Interviewer: The target is an adenylate cyclase from a Planctomycetaceae bacterium, and the binder is a small helical protein.
Target sequence: MHLTAEQLKRLGAGIRRFKNTQIHTIDLSRANCVVDDSLVQQLQSHTTLVELNLSNSHITNQAIHHLILFTRLTSLNLANTAVDDECVDALLTMQQLKLLVLSNTEIATTTIEEIRPRMINTRIVYLR
Starting binder sequence: MKKFNFSEEEKDKFALLIWERTKSLMEKNGLLGEDGKLSELEEKVLEFFQKFQSSEPKVSESSFKSEEELKKKAKEFLEEVGLSSLFDELFN

The two are predicted to dock like this:
Amino acid sequence: MHLTAEQLKRLGAGIRRFKNTQIHTIDLSRANCVVDDSLVQQLQSHTTLVELNLSNSHITNQAIHHLILFTRLTSLNLANTAVDDECVDALLTMQQLKLLVLSNTEIATTTIEEIRPRMINTRIVYLR
Amino acid sequence: MKKFNFSEEEKDKFALLIWERTKSLMEKNGLLGEDGKLSELEEKVLEFFQKFQSSEPKVSESSFKSEEELKKKAKEFLEEVGLSSLFDELFN
């Protein structure tokens, strides 16, 4: 099952497209629905995704496994979600990220300090 | 190259400031790349992130004093790394 850009817009998602109509940005931070791991799985067809905002959503660590497939993803916002230290191994595979927002997650401060040198090309934002 | 002293918190806020201003500008002006390619603005922003992450942090007593102080430091950094035009596009 896949959510189209039009279906996502009806759910209140912010969508931006390249000129060739491929999706560049999906912003679900103010969606009108529950944004959970199942919804994130339904995004996998949008392989050109550059920015994904899942802040304030109901995702868990399981959603992060669905995100590994977005090899063009440059900015990922997970602020104010219940992800915790268990998602770190998946995040570490996403070395192409330039911006990763982890503010107000369940990831420990010590874990953030340990992963910063392992993601040298990524600005990890961890504002408490 | 001039050394810049940014605390981790300042780096976080600087990165968010750049990213949010870029998103706002792209929404306002429709600056999208062709055929899945990044726009010129997006390429400058990626260049910023690459140069910003390679800068050496220093231990400091720094904390946020104001958003204007952060903007001033951001301007100085962008000028130093040859991205003055990016600052002008995002903040003017």
């Amino acid at each position: 099952m896949h959510l189209t850009a039009e279906q996502l817009k009806r759910l209140g998602a912010g969508i931006r497209r390249f000129k060739n109509t491929q999706i560049h940005t999906i912003d679900l931070s103010r969606a009108n629905c529950v944004v959970d791991d199942s919804l994130v799985q339904q995004l996998q067809s949008h392989t050109t995704l550059v920015e994904l905002n899942l802040s304030n959503s109901h995702i868990t660590n399981q959603a992060i496994h669905h995100l590994i497939l977005f090899t063009r993803l440059t900015s990922l916002n997970l602020a104010n979600t219940a992800v915790d230290d268990e998602c770190v191994d998946a995040l570490l595979t996403m070395q192409q990220l330039k911006l990763l927002v982890l503010s107000n997650t369940e990831i420990a401060t010590t874990t953030i300090e340990e992963i910063r040198p392992r993601m040298i090309n990524t600005r990890i934002v961890y504002l408490r | 190259m001039k050394k810049f002293n940014f605390s981790e918190e300042e780096k976080d806020k600087f990165a968010l400031l750049i990213w949010e201003r870029t998103k706002s500008l792209m929404e306002k002006n429709g600056l999208l790349g062709e055929d899945g390619k990044l726009s010129e603005l997006e390429e400058k922003v990626l260049e910023f992130f690459q140069k910003f992450q390679s800068s050496e942090p220093k231990v400091s007593e720094s904390s946020f004093k104001s958003e204007e102080e952060l903007k001033k430091k951001a301007k100085e950094f962008l000028e130093e790394v040859g991205l003055s035009s990016l600052f002008d596009e995002l903040f003017n």
Both the structures and the binding effects discussed here are calculated; none has been measured. The first round joins E8Q + K23F, both on the binder's first helix. How does it fare?

Designer: It is disfavored by the calculation, a plain predicted loss, so the starting design remains the reference. There, binder Glu8 packs on target Arg116 and forms salt bridges with Arg116 and Arg123. Gln8 keeps only the packing. Lys23 gives up its salt bridge to target Asp27, and Phe23 leans on Arg16 and Glu51 instead. A likely reason is lost charge pairing: both new side chains are neutral and sit among charged target residues. The round can't say which replacement costs more.

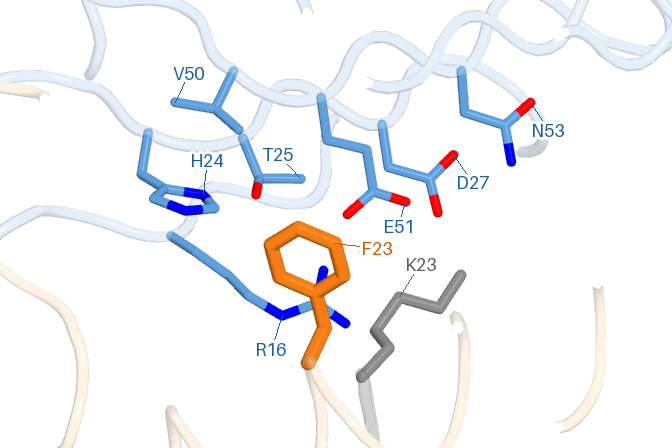
K23F beside target residues Arg16, Asp27 and Glu51, with the old side chain in gray, the new one in orange and the target in blue. Here and below, any dashes link polar atoms that lie close in one sampled model; only those that persist from model to model count as bonds in the text.

Interviewer: Next come K13S + L38K + F49Q, spread over helix 1, a loop and helix 2. What happens?

Designer: A large predicted loss, and the reference stays. In it, Lys13 packs on target Leu127, Leu38 on Val50, and Phe49 on Lys98, Leu99 and Arg123. The model of the variant is too uncertain for its new contacts to be read. One plausible factor is that polar or charged side chains replace greasy ones at 38 and 49, where the binder covers nonpolar surface. The three changes can't be separated.

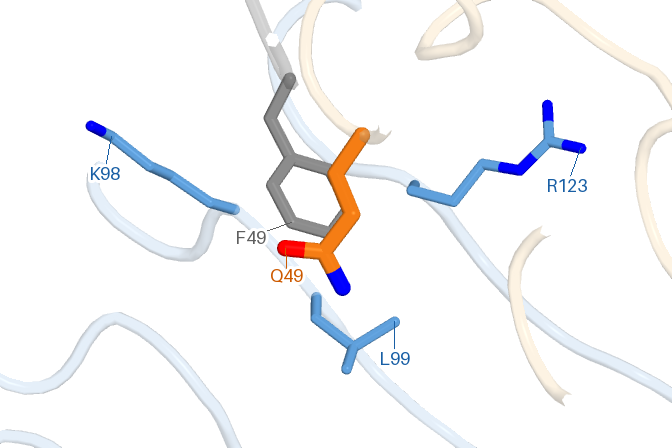
F49Q beside target residues Lys98, Leu99 and Arg123.

Interviewer: M26L + L32I exchanges one greasy side chain for another at the end of helix 1 and in the loop after it. Which way does that go?

Designer: Neither way: the calculation sees practically no change, and the reference is kept. Met26 packs on target Arg16 and also reaches it with a backbone hydrogen bond, while Leu26 has only a marginal contact there. Residue 32 moves from packing on Arg17 and Phe18 to packing on Arg16 and His24. Similar size and greasiness may be why the shuffle is tolerated, though opposite effects could also be cancelling.

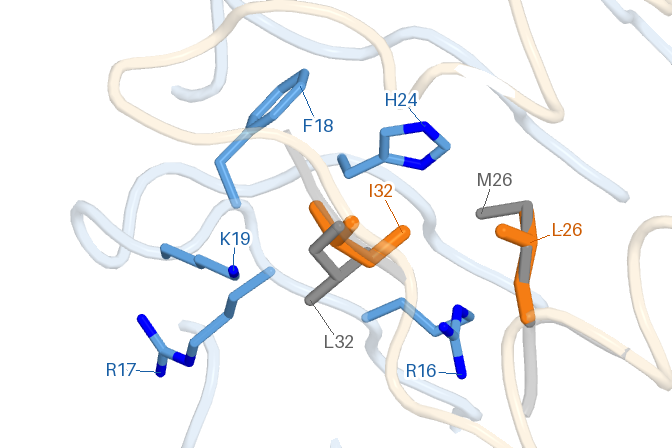
M26L and L32I beside target residues Arg16, Arg17, Phe18 and His24.

Interviewer: Now M26S + E27G + E42D. The first two sit on helix 1, the third on helix 2. What is the verdict?

Designer: Strongly disfavored by the calculation, so nothing is carried forward. In the reference, Met26 contacts target Arg16, Glu27 lies just at the edge of that arginine, and Glu42 packs on His24 and hydrogen-bonds to it. The variant's predicted placement is unreliable, which leaves no new contacts to compare. All three replacements shorten or remove a side chain, so lost reach is a reasonable guess, but the blame can't be assigned.

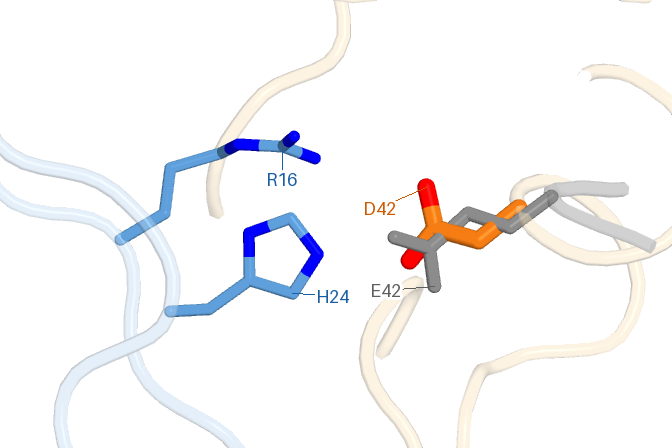
E42D beside target residues Arg16 and His24.

Interviewer: The next round returns to position 23 with an aromatic that carries a hydroxyl: K23Y + E27K + G33T. Does the calculation like it?

Designer: No, it is a plain predicted loss. Tyr23 does engage the target, packing on Thr25 and Asp27 and hydrogen-bonding to Asp27, but the salt bridge of Lys23 is gone. Lys27 finds no lasting partner. Thr33 keeps the backbone pairing that Gly33 has with target Lys19. Elsewhere, Glu8 stops packing on Arg116, and Leu32 on Phe18. E27K puts a positive charge near target Arg16, which may hurt, but the three changes arrive together. The reference is unchanged.

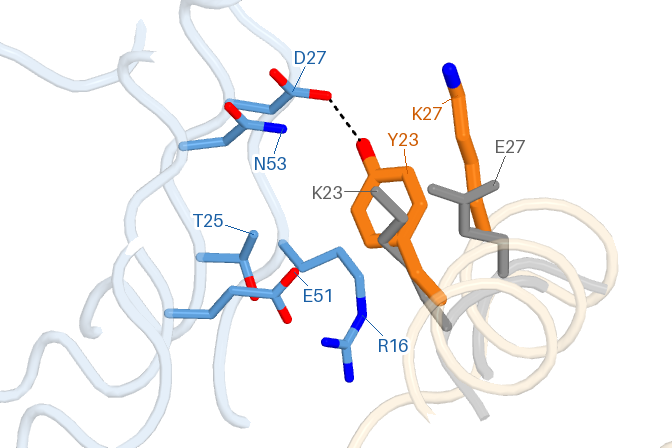
K23Y and E27K beside target residues Arg16, Thr25, Asp27 and Glu51.

Interviewer: L32I comes back, this time with E47D and F52L on helix 2. What does the calculation say?

Designer: It is favored, a plain predicted gain, and all three replacements enter the reference. The contacts don't explain why. Ile32 packs on target Arg17 and Phe18 just as Leu32 does, residue 47 touches nothing on the target before or after, and residue 52 only grazes Arg123 either way. Binder Gln53 gains a hydrogen bond to Arg123, yet the reference's links from Trp19 to Glu51 and from Lys23 to Asp27 disappear, as does Phe49's packing on Arg123.

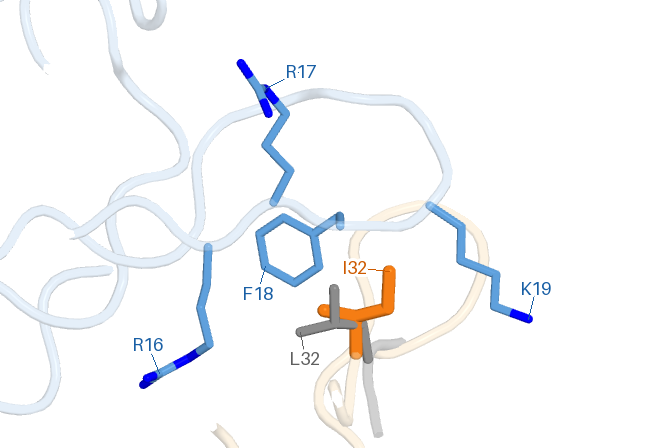
L32I beside target residues Arg16, Arg17, Phe18 and Lys19.

Interviewer: With that reference, the next replacements are E8M + A15F + L52V. Two are on helix 1 and one is on helix 2. What is the result?

Designer: A large predicted loss, so the reference stands. Its Glu8 pairs with target Arg116 and Arg123, Ala15 packs on Arg123, and Leu52 skims the same arginine. No trustworthy pose emerges for the variant. Met8 can't supply the negative charge, and Phe15 is far bulkier than alanine at a position facing the target. Either could contribute, and the round doesn't tell them apart.

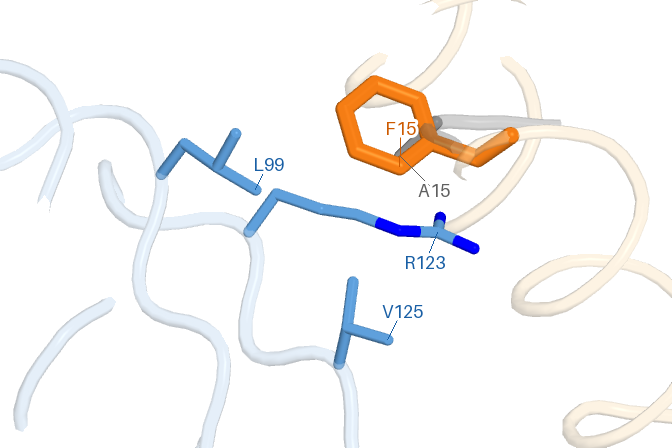
A15F beside target residues Leu99, Arg123 and Val125.

Interviewer: E8Q + E9Q + D12E keeps to the first helix and its acidic residues. Better or worse?

Designer: Much worse by the calculation, and the reference holds. Its Asp12 makes salt bridges with target Arg116 and Arg123, packs on Val125 and Leu127, and hydrogen-bonds to the backbone of Tyr126. Glu8 pairs with the same arginines, while Glu9 only brushes Leu127. The variant's pose is too unsure to interpret. Two negative charges vanish near an arginine-rich patch, a probable handicap; D12E keeps its charge but is longer, and its own effect stays hidden.

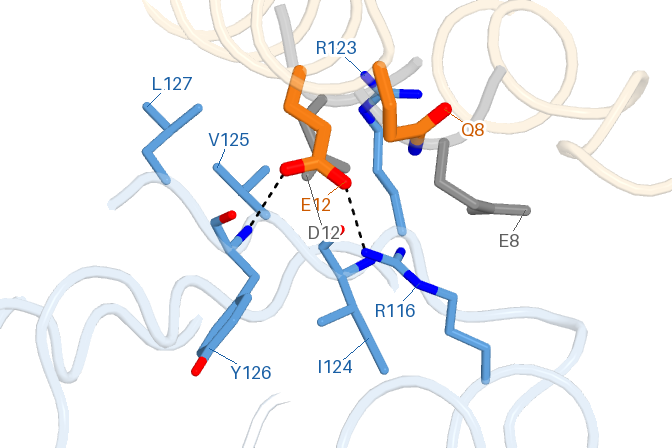
E8Q and D12E beside target residues Arg116, Arg123, Val125, Tyr126 and Leu127.

Interviewer: What about L17Y + L31E? Position 17 is on helix 1, and position 31 is in the loop that follows.

Designer: That is favored by the calculation, a plain predicted gain, and both replacements join the reference. Neither leucine has a lasting target contact beforehand. Tyr17 still has none, while Glu31 gains a hydrogen bond to target Arg16 through its backbone, not its side chain. A negative charge near the arginines of this edge may also help, but that is only an inference, and L17Y could matter in ways the contacts don't show.

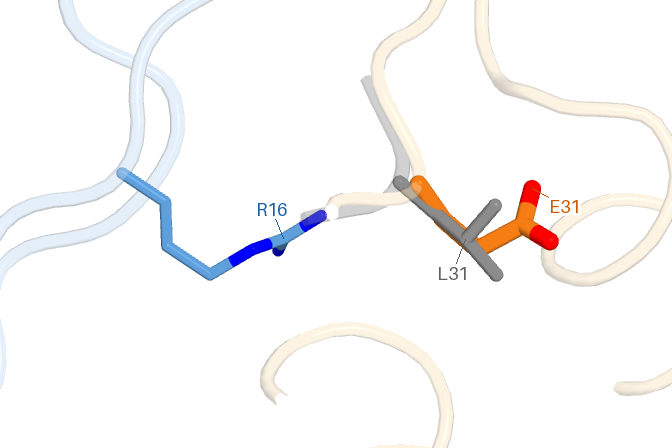
L31E beside target residue Arg16.

Interviewer: A15Q + L16M + Q50D follows, with two neighbors on helix 1 and one residue on helix 2. How does the new reference respond?

Designer: Badly: a large predicted loss, and it remains the reference. The local contacts suggest the opposite. Gln15 packs on target Leu99, Arg123 and Val125 and hydrogen-bonds to Arg123, where Ala15 only packs on Arg123. Met16 adds Val101 to Leu16's packing on Val125, and Asp50 forms a salt bridge with Lys98. Against that, Glu8 loses its packing on Arg116 and Gln53 its packing on Thr122. Those losses look too modest to account for the result, so it stays unexplained.

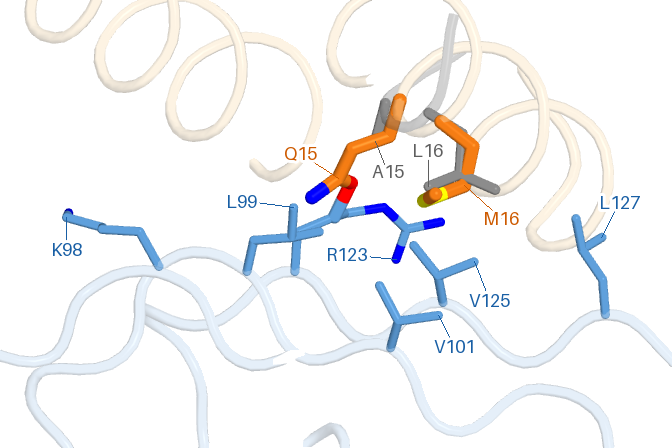
A15Q and L16M beside target residues Leu99, Val101, Arg123 and Val125.

Interviewer: Phenylalanine is tried again at 23, now with a glycine on helix 2: K23F + Q53G. What comes of it?

Designer: A large predicted loss, with the reference unchanged. In that reference, Lys23 makes a salt bridge with target Glu51, whereas Phe23 packs on Arg16 and Thr25. The side chain of Gln53 hydrogen-bonds to the backbone of Ile120 and Thr122 and to Arg123, and it packs there too. Glycine has no side chain to do any of this. That probably matters, but the lost charge at 23 is mixed into the same result.

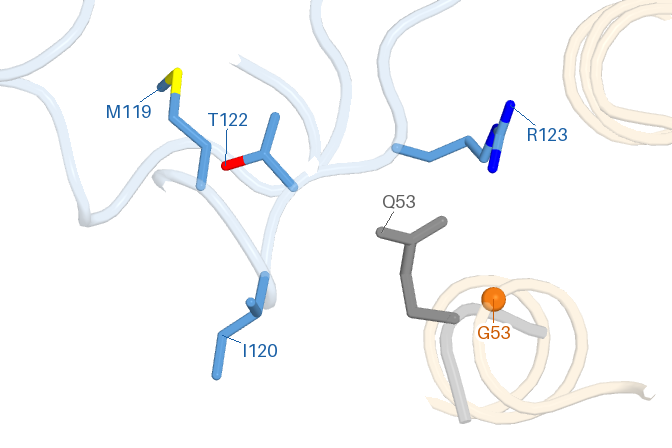
Q53G beside target residues Ile120, Thr122 and Arg123.

Interviewer: K23E + G33Y reverses the charge at 23 and puts a large aromatic in the loop. Does the calculation accept that?

Designer: Yes, it is a plain predicted gain, and both replacements are carried forward. Glu23 gives up Glu51 and forms a salt bridge with target Arg16, despite lying near the like-charged Asp27 and Glu51. Tyr33 packs on Arg16, Phe18 and His24, hydrogen-bonds to Arg16, and pairs through its backbone with Arg17 and Lys19. Binder Glu27 also gains a salt bridge to Arg30. Some contacts go, including Leu38 on Val50. The likeliest reason is better use of Arg16, by opposite charge and an aromatic ring, though the two shares can't be divided.

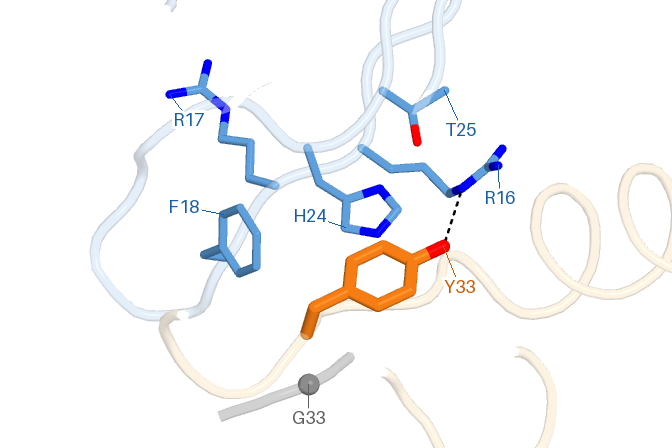
G33Y beside target residues Arg16, Arg17, Phe18 and His24.

Interviewer: Y33S + Q53A makes both of those positions small. What is the outcome?

Designer: A plain predicted loss, so the reference keeps Tyr33 and Gln53. Ser33 still packs on target Phe18 and pairs with the Lys19 backbone, but it loses Arg16, Arg17 and His24. Ala53 packs on Thr122 and Arg123 without any of glutamine's hydrogen bonds. Lost size and lost polar reach are the natural explanation, with the two positions sharing the blame in unknown proportion.

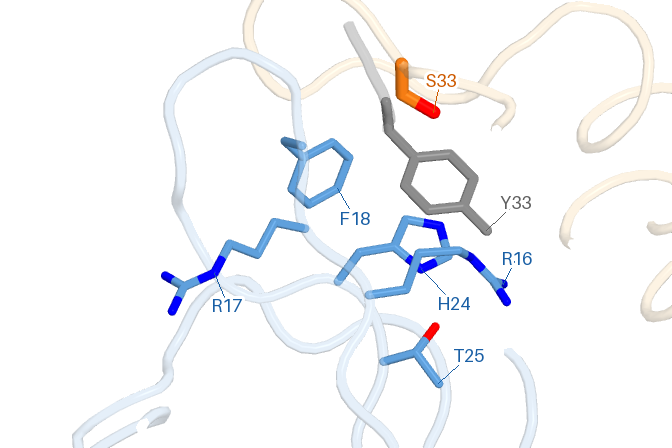
Y33S beside target residues Arg16, Arg17, Phe18 and His24.

Interviewer: E9L + E34W removes a negative charge from helix 1 and another from the loop. Where does that land?

Designer: It is strongly disfavored by the calculation, and the reference is kept. Glu34 packs on target Lys19 and forms a salt bridge with it; Glu9 barely meets Leu127. Since the variant's modelled pose can't be relied on, its new contacts are unknown. Trp34 can't replace the charge pairing with a lysine, which may weigh against it, but E9L may contribute as well.

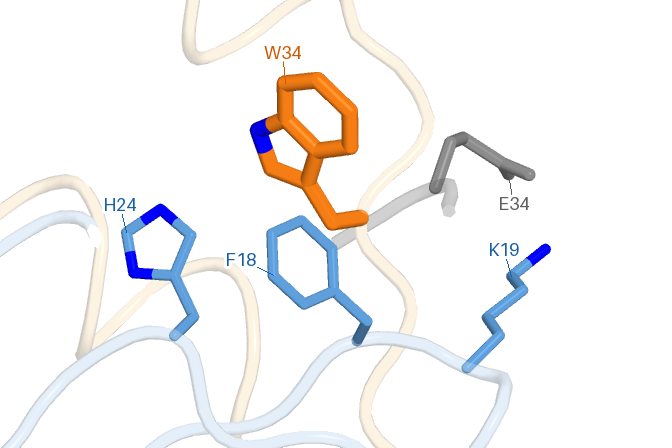
E34W, laid onto the earlier design's pose, beside target residues Phe18, Lys19 and His24.

Interviewer: E8M + D12N takes the charge off both acids while keeping side chains of similar size. Is charge needed there?

Designer: The prediction points that way: a large loss, and the reference stays. Asn12 is a close mimic. It still packs on target Val125 and Leu127, still hydrogen-bonds to the Tyr126 backbone, and makes a hydrogen bond to Arg123. Met8 still packs on Arg116. What both positions lose is their salt bridges to Arg116 and Arg123, so missing negative charge is the simplest inference. More distant salt bridges, from Glu23 and Glu27, are lost too.

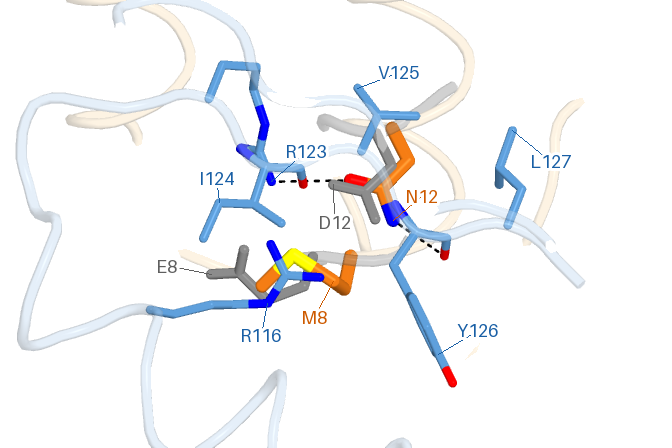
E8M and D12N beside target residues Arg116, Arg123, Val125, Tyr126 and Leu127.

Interviewer: Y33T + D35E + Q53F alters the loop twice and helix 2 once. What does the calculation make of it?

Designer: A large predicted loss; the reference is untouched. Thr33 retains only the backbone pairing with target Lys19. Asp35 hydrogen-bonds to the backbone of Lys19 and Asn20, while the longer Glu35 turns to Asn20, Thr48 and a salt bridge with Arg72. Phe53 packs on Arg123 but makes no hydrogen bonds. Losing the tyrosine ring and the glutamine's polar group fits the result, though the round can't rank the three.

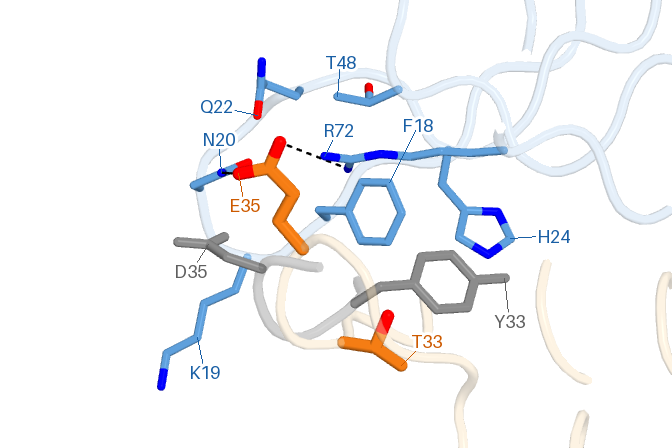
Y33T and D35E beside target residues Phe18, Lys19, Asn20, Thr48 and Arg72.

Interviewer: E8M + Q53F pairs two replacements already seen in other company. What now?

Designer: Again strongly disfavored by the calculation, and the reference is retained. Met8 packs on target Arg116 without a salt bridge, and Phe53 packs on Arg123 without glutamine's hydrogen bonds to it or to the backbone of Ile120 and Thr122. Binder Asp12 also loses its salt bridge with Arg123. Greasy contact seems a poor substitute for charge and hydrogen bonding here, but which position dominates remains open.

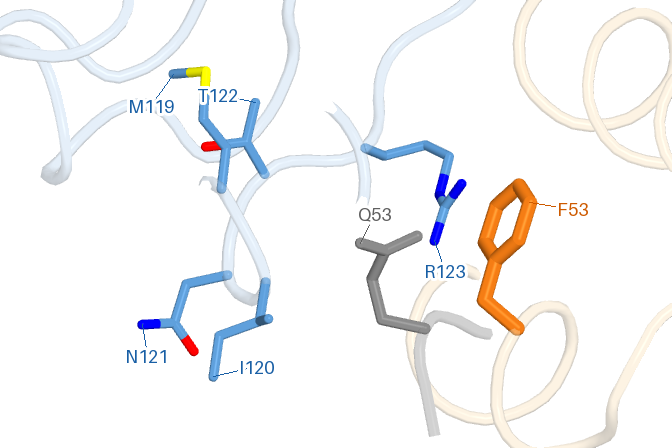
Q53F beside target residues Ile120, Thr122 and Arg123.

Interviewer: Which design is the overall best, and what does it carry?

Designer: It is the reference set by K23E + G33Y. Relative to the start it holds L17Y, K23E, L31E, L32I, G33Y, E47D and F52L, with a large predicted gain overall.
Final binder sequence: MKKFNFSEEEKDKFALYIWERTESLMEKNGEIYEDGKLSELEEKVLDFFQKLQSSEPKVSESSFKSEEELKKKAKEFLEEVGLSSLFDELFN

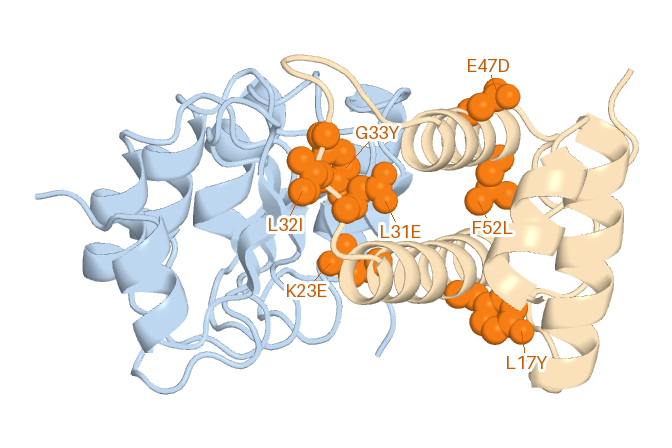
The whole final complex, with the target in pale blue, the binder in pale orange and the side chains that differ from the start as orange spheres.

Interviewer: So what does this target want from a binder?

Designer: The predictions favor negative charge facing its arginines. Glu8 and Asp12 on helix 1 meet Arg116 and Arg123, and every round that changes either one is a predicted loss, always with other replacements present. At 23, phenylalanine and tyrosine appear only in losing rounds, while glutamate, which reaches Arg16, arrives in a winning one. In the loop, Glu34 suits Lys19, and Asp35 suits the backbone of Lys19 and Asn20.

Position 33 favors a large aromatic that can also hydrogen-bond: tyrosine enters with a gain, and the rounds that cut it to serine or threonine lose. Position 53 favors glutamine, whose side chain reaches the backbone of Ile120 and Thr122 as well as Arg123; glycine, alanine and phenylalanine all sit in losing rounds. Phe49 offers greasy cover for Lys98 and Leu99, and Ala15 is best left alone, since both larger side chains come with large losses.

What to avoid, then, is neutralizing the acids near Arg116 and Arg123, shrinking residue 33, or trading Gln53 for a side chain that can't hydrogen-bond. The doubt is that replacements always come in groups, so these are patterns across rounds, not isolated effects. The gains that come with L32I + E47D + F52L and with L17Y are also a reminder that contacts alone don't explain everything the calculation favors.